Designing a minibinder against an AraC effector-binding domain

The target is an AraC effector-binding domain-containing protein from Actinomycetota, possibly just one domain of it. The site spans several strands, their neighboring loops and a helix face.

Target sequence: MSEYLIETRRVQPRSLLCKVVICTEEERPRAVQEAIAEVAAYLEEYRVEPFGPAVAIYHSTIAGLMELEVGFPLEYVFPGRGRLRESELPSGAVAWTCHVGPHENLQEAYQAISLWALQTGHDLAGPPWDSYVSDPLQVRDVSRLVTEVYWPLR

Starting binder, 93 residues: GRKEKEDEYSDKLLKLFRKSKKEAEDELKEANEEGQITDKDLAIAQQAFYFEKDPDEAVESIRKKSSNEALIEIVKSIAEKAERKIEEFAKAH

The two are predicted to dock like this:
Amino acid sequence: MSEYLIETRRVQPRSLLCKVVICTEEERPRAVQEAIAEVAAYLEEYRVEPFGPAVAIYHSTIAGLMELEVGFPLEYVFPGRGRLRESELPSGAVAWTCHVGPHENLQEAYQAISLWALQTGHDLAGPPWDSYVSDPLQVRDVSRLVTEVYWPLR
Amino acid sequence: GRKEKEDEYSDKLLKLFRKSKKEAEDELKEANEEGQITDKDLAIAQQAFYFEKDPDEAVESIRKKSSNEALIEIVKSIAEKAERKIEEFAKAH
Repeated sequence: MSEYLIETRRVQPRSLLCKVVICTEEERPRAVQEAIAEVAAYLEEYRVEPFGPAVAIYHSTIAGLMELEVGFPLEYVFPGRGRLRESELPSGAVAWTCHVGPHENLQEAYQAISLWALQTGHDLAGPPWDSYVSDPLQVRDVSRLVTEVYWPLR
Repeated sequence: GRKEKEDEYSDKLLKLFRKSKKEAEDELKEANEEGQITDKDLAIAQQAFYFEKDPDEAVESIRKKSSNEALIEIVKSIAEKAERKIEEFAKAH
């Protein structure tokens, strides 16, 4: 049974360069990876260094389709091109925890935050997001993947 | 080319998705303003739509947090309408 240590944190405003992705839950790992690679290639072309790990922001799921913003935080705004867009990470108070293991089990971390918020009287807002601390292209043992999850608080 | 057709398909799907999202948000807000659901119910519905993949899962999630049958019926109706629209889109493309 996974046990999550949940903390409140404050996150600073961050520019994001991203791609909007529509996918099913089954498609999500491949769709996220392909979007990350596309954004990374664009930033590399212009020698722009990301300001942290890749992220995926969950905007909503309707009829089994998820709308995600997938990309990299940046220190400064950098213009998009084509299907790559300027955006921002949510800022302010968040619930935070760390998930170690397969990305298919990330929902457990968000469920733990939801229970924690109920138990402590915090109000969840949105959108929640993943930060992929471990690069899945470099970490082959999925049981060792480290993902931070953030859920904005009202 | 193939990439251009896939981009066009994705653009149309995103537009449909966002229209369906807007309609759902408007319906929930109207129910809240009319007193059918509380502010807490509205938040519960919004949380369910971040991760639940089909109408049955959305209803199951909400039942754990609310006993308001009006909320459950509204969410189920929203999810079923969205599912039908996505199915019709897939058939047309």

All structures and shifts in binding here come from computation, not experiment. Each candidate alters the parent sequence, meaning the best design so far, and its changes are dropped unless said to carry forward. Changed residues belong to the binder, and the residues they touch belong to the target.

Problem 1. S10Y, D11I and Y50V replace a serine grazing R83, an aspartate salt-bridged to R83, and a helix 2 tyrosine against Y58, H59, P127 and P128. What happens to binding?

Solution. Predicted binding falls sharply, and no reliable complex emerges. Losing the ring and the salt bridge may both matter.

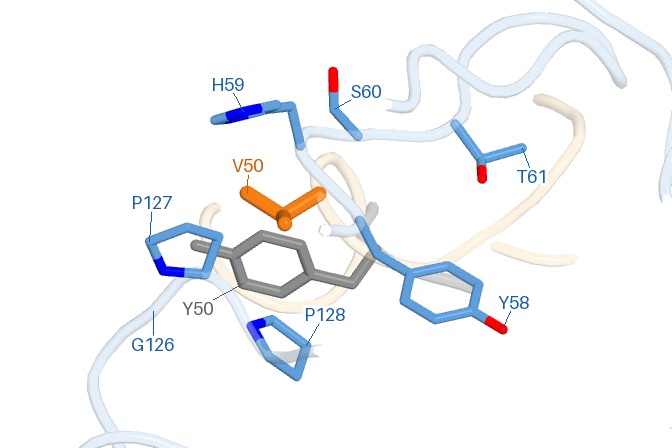
Y50V overlaid on the parent's pose, with the old side chain gray, the new orange, and target residues including Y58 and P128 blue. Dashes in these pictures mark polar contacts in a single prediction; the text follows the consensus of the predictions, so the two can differ.

Problem 2. F17W alters a helix 1 contact with I22, I62 and L65. In the loop, F51L replaces a ring against Y58, Y110 and W151, and K53F a residue backbone-bonded to G64. Gain, loss or neutral?

Solution. Neutral, as predicted. W17 hydrogen-bonds to S60, L51 keeps the old partners and F53 reaches M66, so these hydrophobic replacements may roughly balance out.

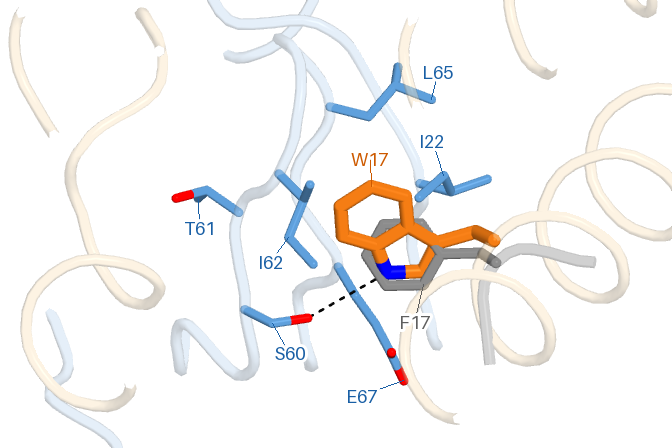
F17W beside target I22, S60 and I62.

Problem 3. L14K and F17D replace helix 1 residues covering V20, I22 and I62, while K65R alters helix 3's hydrogen-bond partner for S114. Does this candidate bind less well than the parent sequence?

Solution. Yes, far less well by prediction, with no trustworthy placement. Burying charges against hydrophobic strand residues is probably costly.

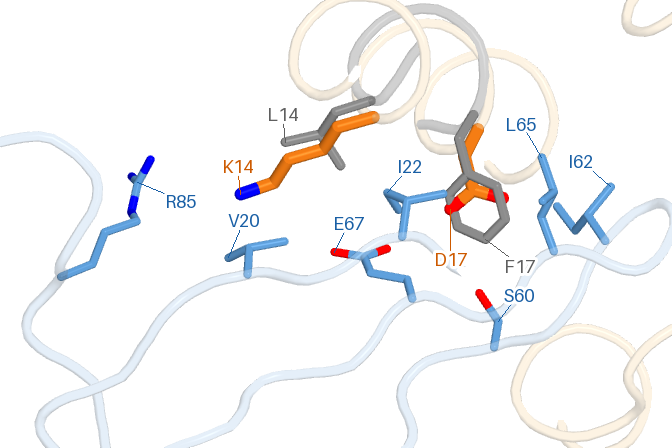
F17D and L14K overlaid on the parent's pose near target V20, I22 and I62.

Problem 4. F17L replaces the ring against I22, S60, I62, L65 and E67. A48H alters a residue without lasting contacts, and E52P one brushing T61. What happens to binding?

Solution. Predicted binding improves greatly, and all three changes carry forward. L17 retains I22, I62 and L65, while binder F49 gains target I62. Leucine may fit better, or proline may stiffen the loop.

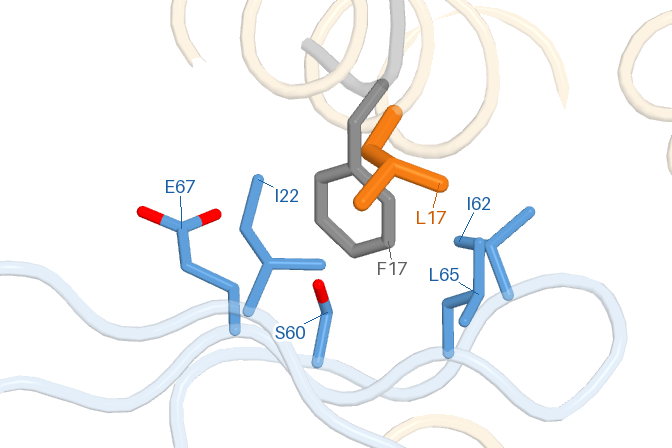
F17L among target I22, I62 and L65.

Problem 5. R18K alters the salt bridge to E67, Y50F the ring against P127 and P128, and K53Q a contact with E25. Gain, loss or neutral?

Solution. A predicted loss. F50 keeps its partners and K18 its bridge, but packing against E67 and E25 disappears. That, or the missing hydroxyl, could explain it.

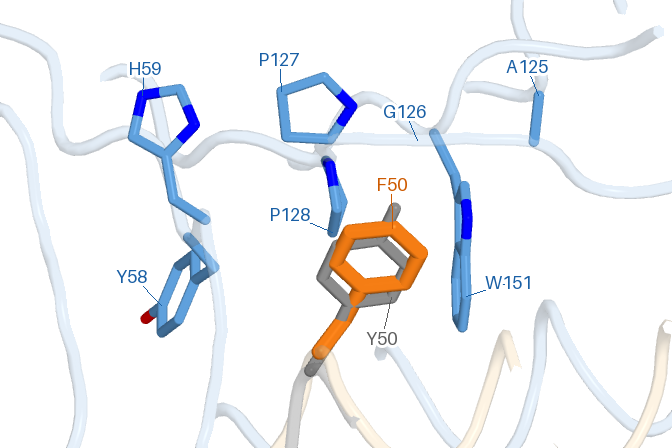
Y50F near target H59, G126 and P127.

Problem 6. L17V shortens a side chain against I22, I62 and L65. K40S and E83D alter faint contacts with L118 and A63. Is binding weaker than the parent's?

Solution. Yes, it is predicted to be weaker. V17 meets S60 and T61 but loses L65, suggesting that valine fills this patch less well.

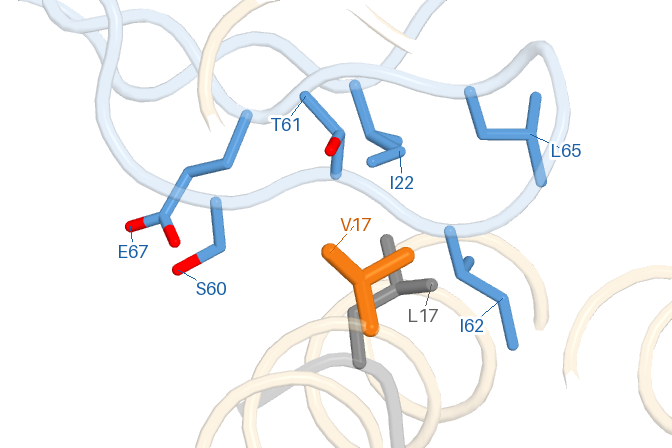
L17V with target I22, I62 and L65.

Problem 7. S10P, K40R and Q46N alter residues skimming I22, L118 and R154. I86F enlarges a helix 4 contact with A63 and L65. What happens to binding?

Solution. It is impaired in the model, although F86 adds I62. Binder D7 stops resting against target R83, perhaps because proline disturbs helix 1.

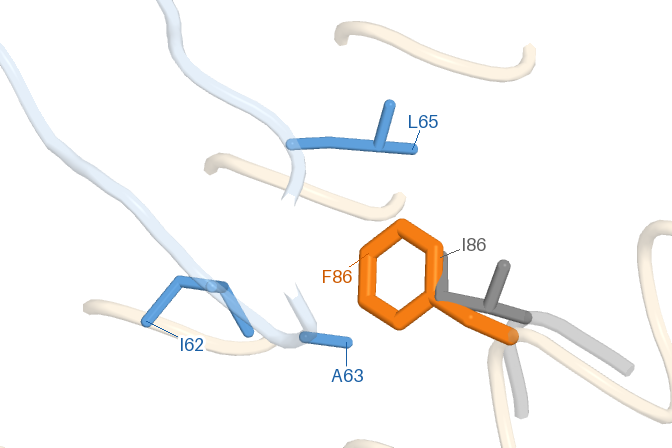
I86F beside target I62, A63 and L65.

Problem 8. D7A trims a residue against R83, K40R replaces one grazing L118, and I86L reshapes one against A63 and L65. Gain, loss or neutral?

Solution. A large predicted loss. R40 settles against L118 and L86 keeps its partners, but A7 loses R83. Removing an acid beside that arginine is a plausible cause.

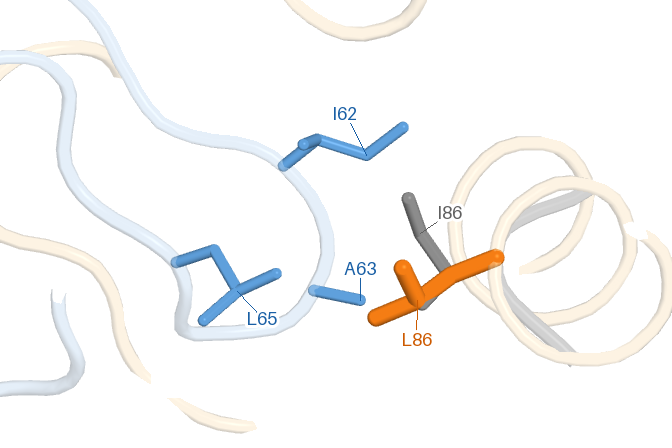
I86L near target A63 and L65.

Problem 9. D7W, F49N, F51D and K53N replace residues touching, respectively, R83, T61 and I62, the Y58/Y110/W151 pocket, and E25. Does this candidate bind less well?

Solution. Yes, much less well in the prediction. W7 holds R83, but the others make only glancing contacts. Aspartate probably suits the aromatic pocket poorly.

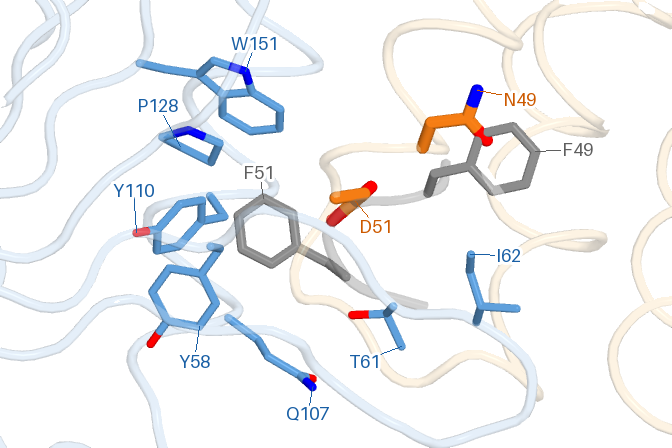
F51D and F49N with target Y58, T61 and W151.

Problem 10. L17V and Y50S shrink residues against I22 and P128 respectively. K65Y replaces the S114 hydrogen-bond partner, and A82Y a residue brushing I62. What happens to binding?

Solution. Computed binding drops steeply, and the binder shifts. Y82 meets I62, Y65 lacks the hydrogen bond, and S50 merely grazes T61. Losing the ring at 50 likely removes an anchor.

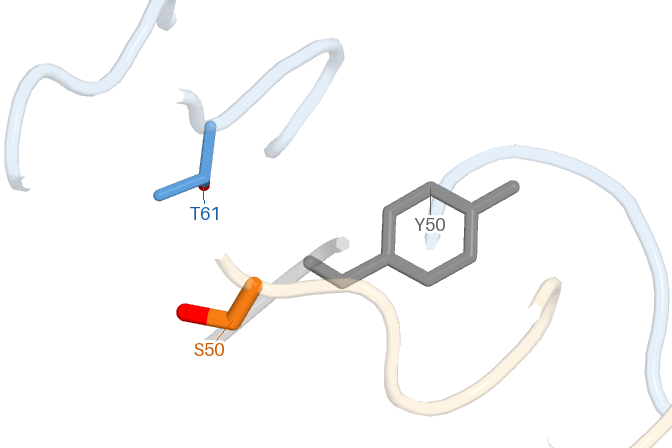
Y50S near target T61, with the old binder overlaid on the new pose.

Problem 11. L14F and K21Q alter helix 1 contacts with V20 and S60. F51Y adds a hydroxyl in the aromatic pocket, and P52F replaces a proline skimming T61. Gain, loss or neutral?

Solution. A large modelled loss. The binder moves, and Y51 leaves the pocket for E25 and M66. Added bulk or a looser loop may be responsible.

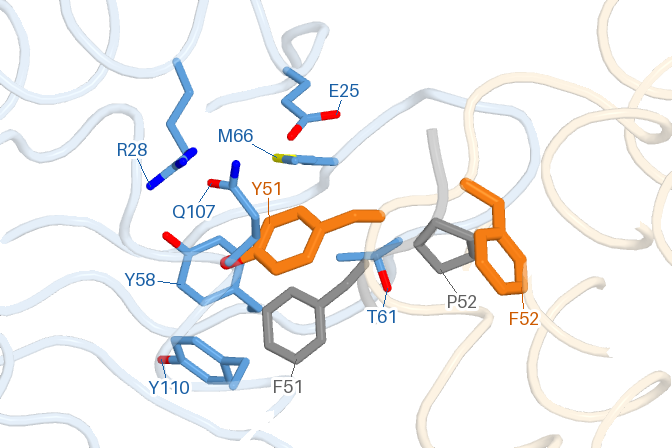
F51Y and P52F with target E25, Y58 and M66.

Problem 12. S10F enlarges a helix 1 residue that hardly reaches I22. A43S alters a helix 2 residue with no stable partner. Is binding weaker than the parent's?

Solution. No, it is predicted to be stronger, and both changes carry forward. F10 covers V20 and I22, probably extending the hydrophobic interface, while S43 brushes D123 and L124.

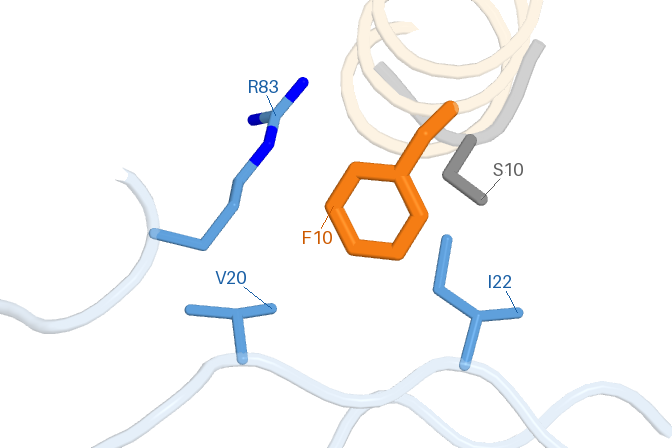
S10F beside target V20 and I22.

Problem 13. S20I replaces a helix 1 residue grazing I62, and I78F a helix 4 residue without lasting contacts. What happens to binding?

Solution. Essentially nothing, by prediction. I20 rests against I62, but binder P52 loses contacts, possibly offsetting the gain.

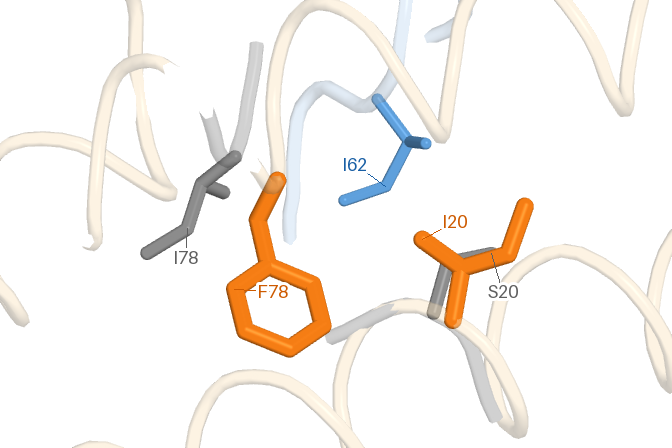
S20I and I78F with target I62.

Problem 14. F10Y, L13V and L14M alter the helix 1 face covering V20, I22 and L65. Y50F removes the hydroxyl from the ring beside G126. Gain, loss or neutral?

Solution. A large predicted loss, leaving no dependable complex. Disturbing both patches together may be too much.

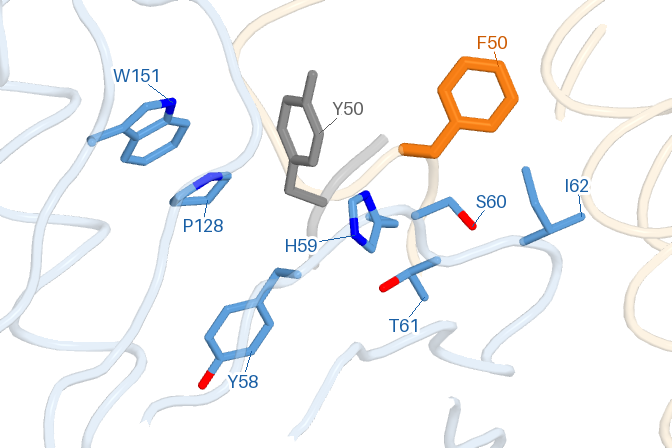
Y50F overlaid on the parent's pose near target Y58, H59 and P128.

Problem 15. Q46E replaces helix 2's hydrogen-bond partner for R154. D39E alters a residue without stable contacts, and K40T and A82G residues brushing L118 and I62. Does this candidate bind less well?

Solution. No, it is expected to bind better, and all four changes carry forward. E46 lies against L124, A125 and W151 and hydrogen-bonds to the G126 backbone. This may secure helix 2, though no change is tested alone.

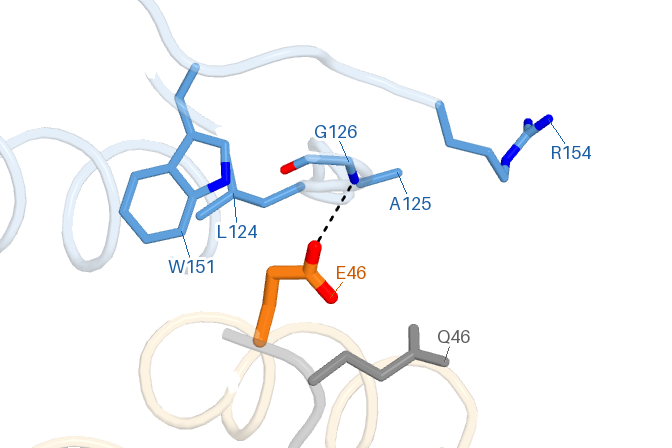
Q46E among target L124, G126, W151 and R154.

Problem 16. E57S and R63L in helix 3 and A90F in helix 4 all replace residues lacking regular target contact. What happens to binding?

Solution. Predicted binding worsens. F90 reaches L65, while other contacts come and go without clearly explaining the result.

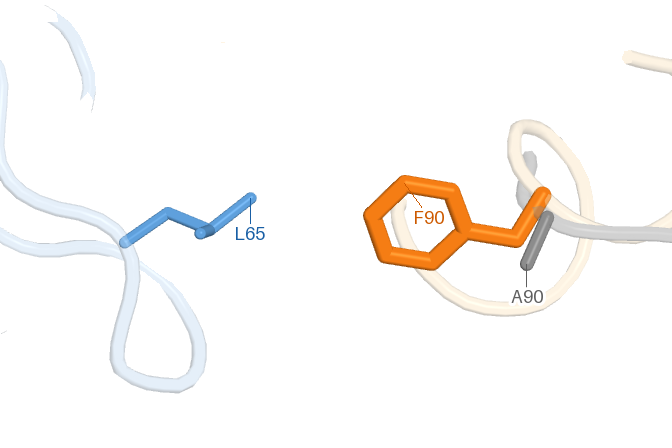
A90F beside target L65.

Problem 17. R2K alters a residue with no stable partner, and F51L replaces the ring against Y58, Q107, Y110, P128 and W151. Gain, loss or neutral?

Solution. A computed loss. L51 gives up Q107 and P128, suggesting an underfilled pocket. F51L was tolerated in candidate 2, so its effect may depend on the surrounding residues.

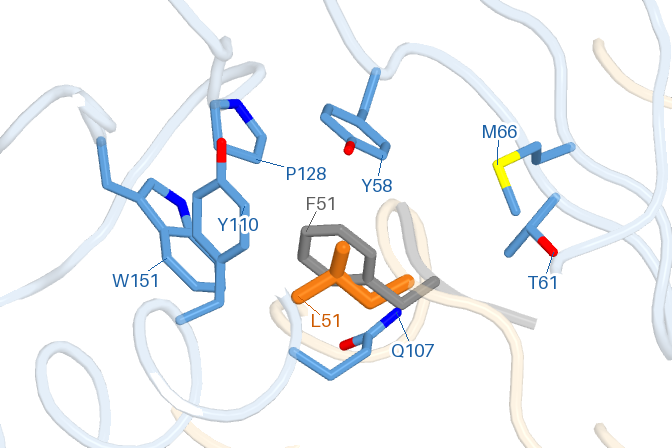
F51L among target Y58, Y110 and W151.

Problem 18. K21R and Q47E alter contacts with S60 and W151. E46M and K65L replace hydrogen-bond partners of G126 and S114. Is binding weaker than the parent's?

Solution. Yes, the prediction is weaker. R21 gains a salt bridge to E67, but the nonpolar M46 and L65 forfeit their hydrogen bonds, which probably costs more.

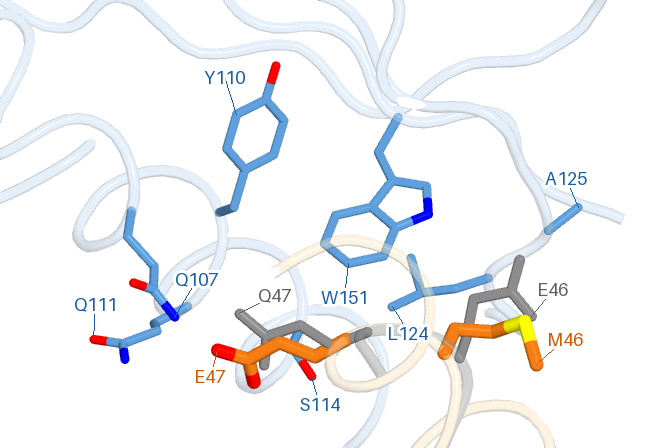
E46M and Q47E near target L124 and W151.

The best design is candidate 15, predicted to bind far better than the start. It carries S10F, F17L, D39E, K40T, A43S, Q46E, A48H, E52P and A82G.

Final sequence: GRKEKEDEYFDKLLKLLRKSKKEAEDELKEANEEGQITETDLSIAEQHFYFPKDPDEAVESIRKKSSNEALIEIVKSIAEKGERKIEEFAKAH

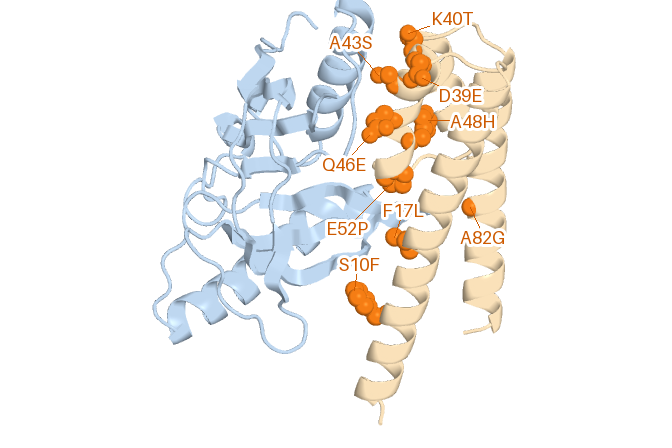
The final complex, with the target pale blue, the binder pale orange and side chains that differ from the start as orange spheres.

Because changes came in groups, individual preferences are inferences. The predictions favor a hydrophobic helix 1 face, with binder F10, L13, L14 and L17 covering target V20, I22, I62 and L65. They also favor two aromatic anchors: binder Y50 against target H59, P127 and P128, and binder F51 among target Y58, Y110 and W151, with proline following it.

Around this core, they favor polar partners: binder D7 and D11 for target R83, binder R18 for target E67, binder E46 for the target G126 backbone, and binder K65 for target S114. They argue against charges at binder positions 14, 17 and 51, valine at 17, proline within helix 1, replacing Y50, and trading hydrogen bonds for hydrophobic bulk.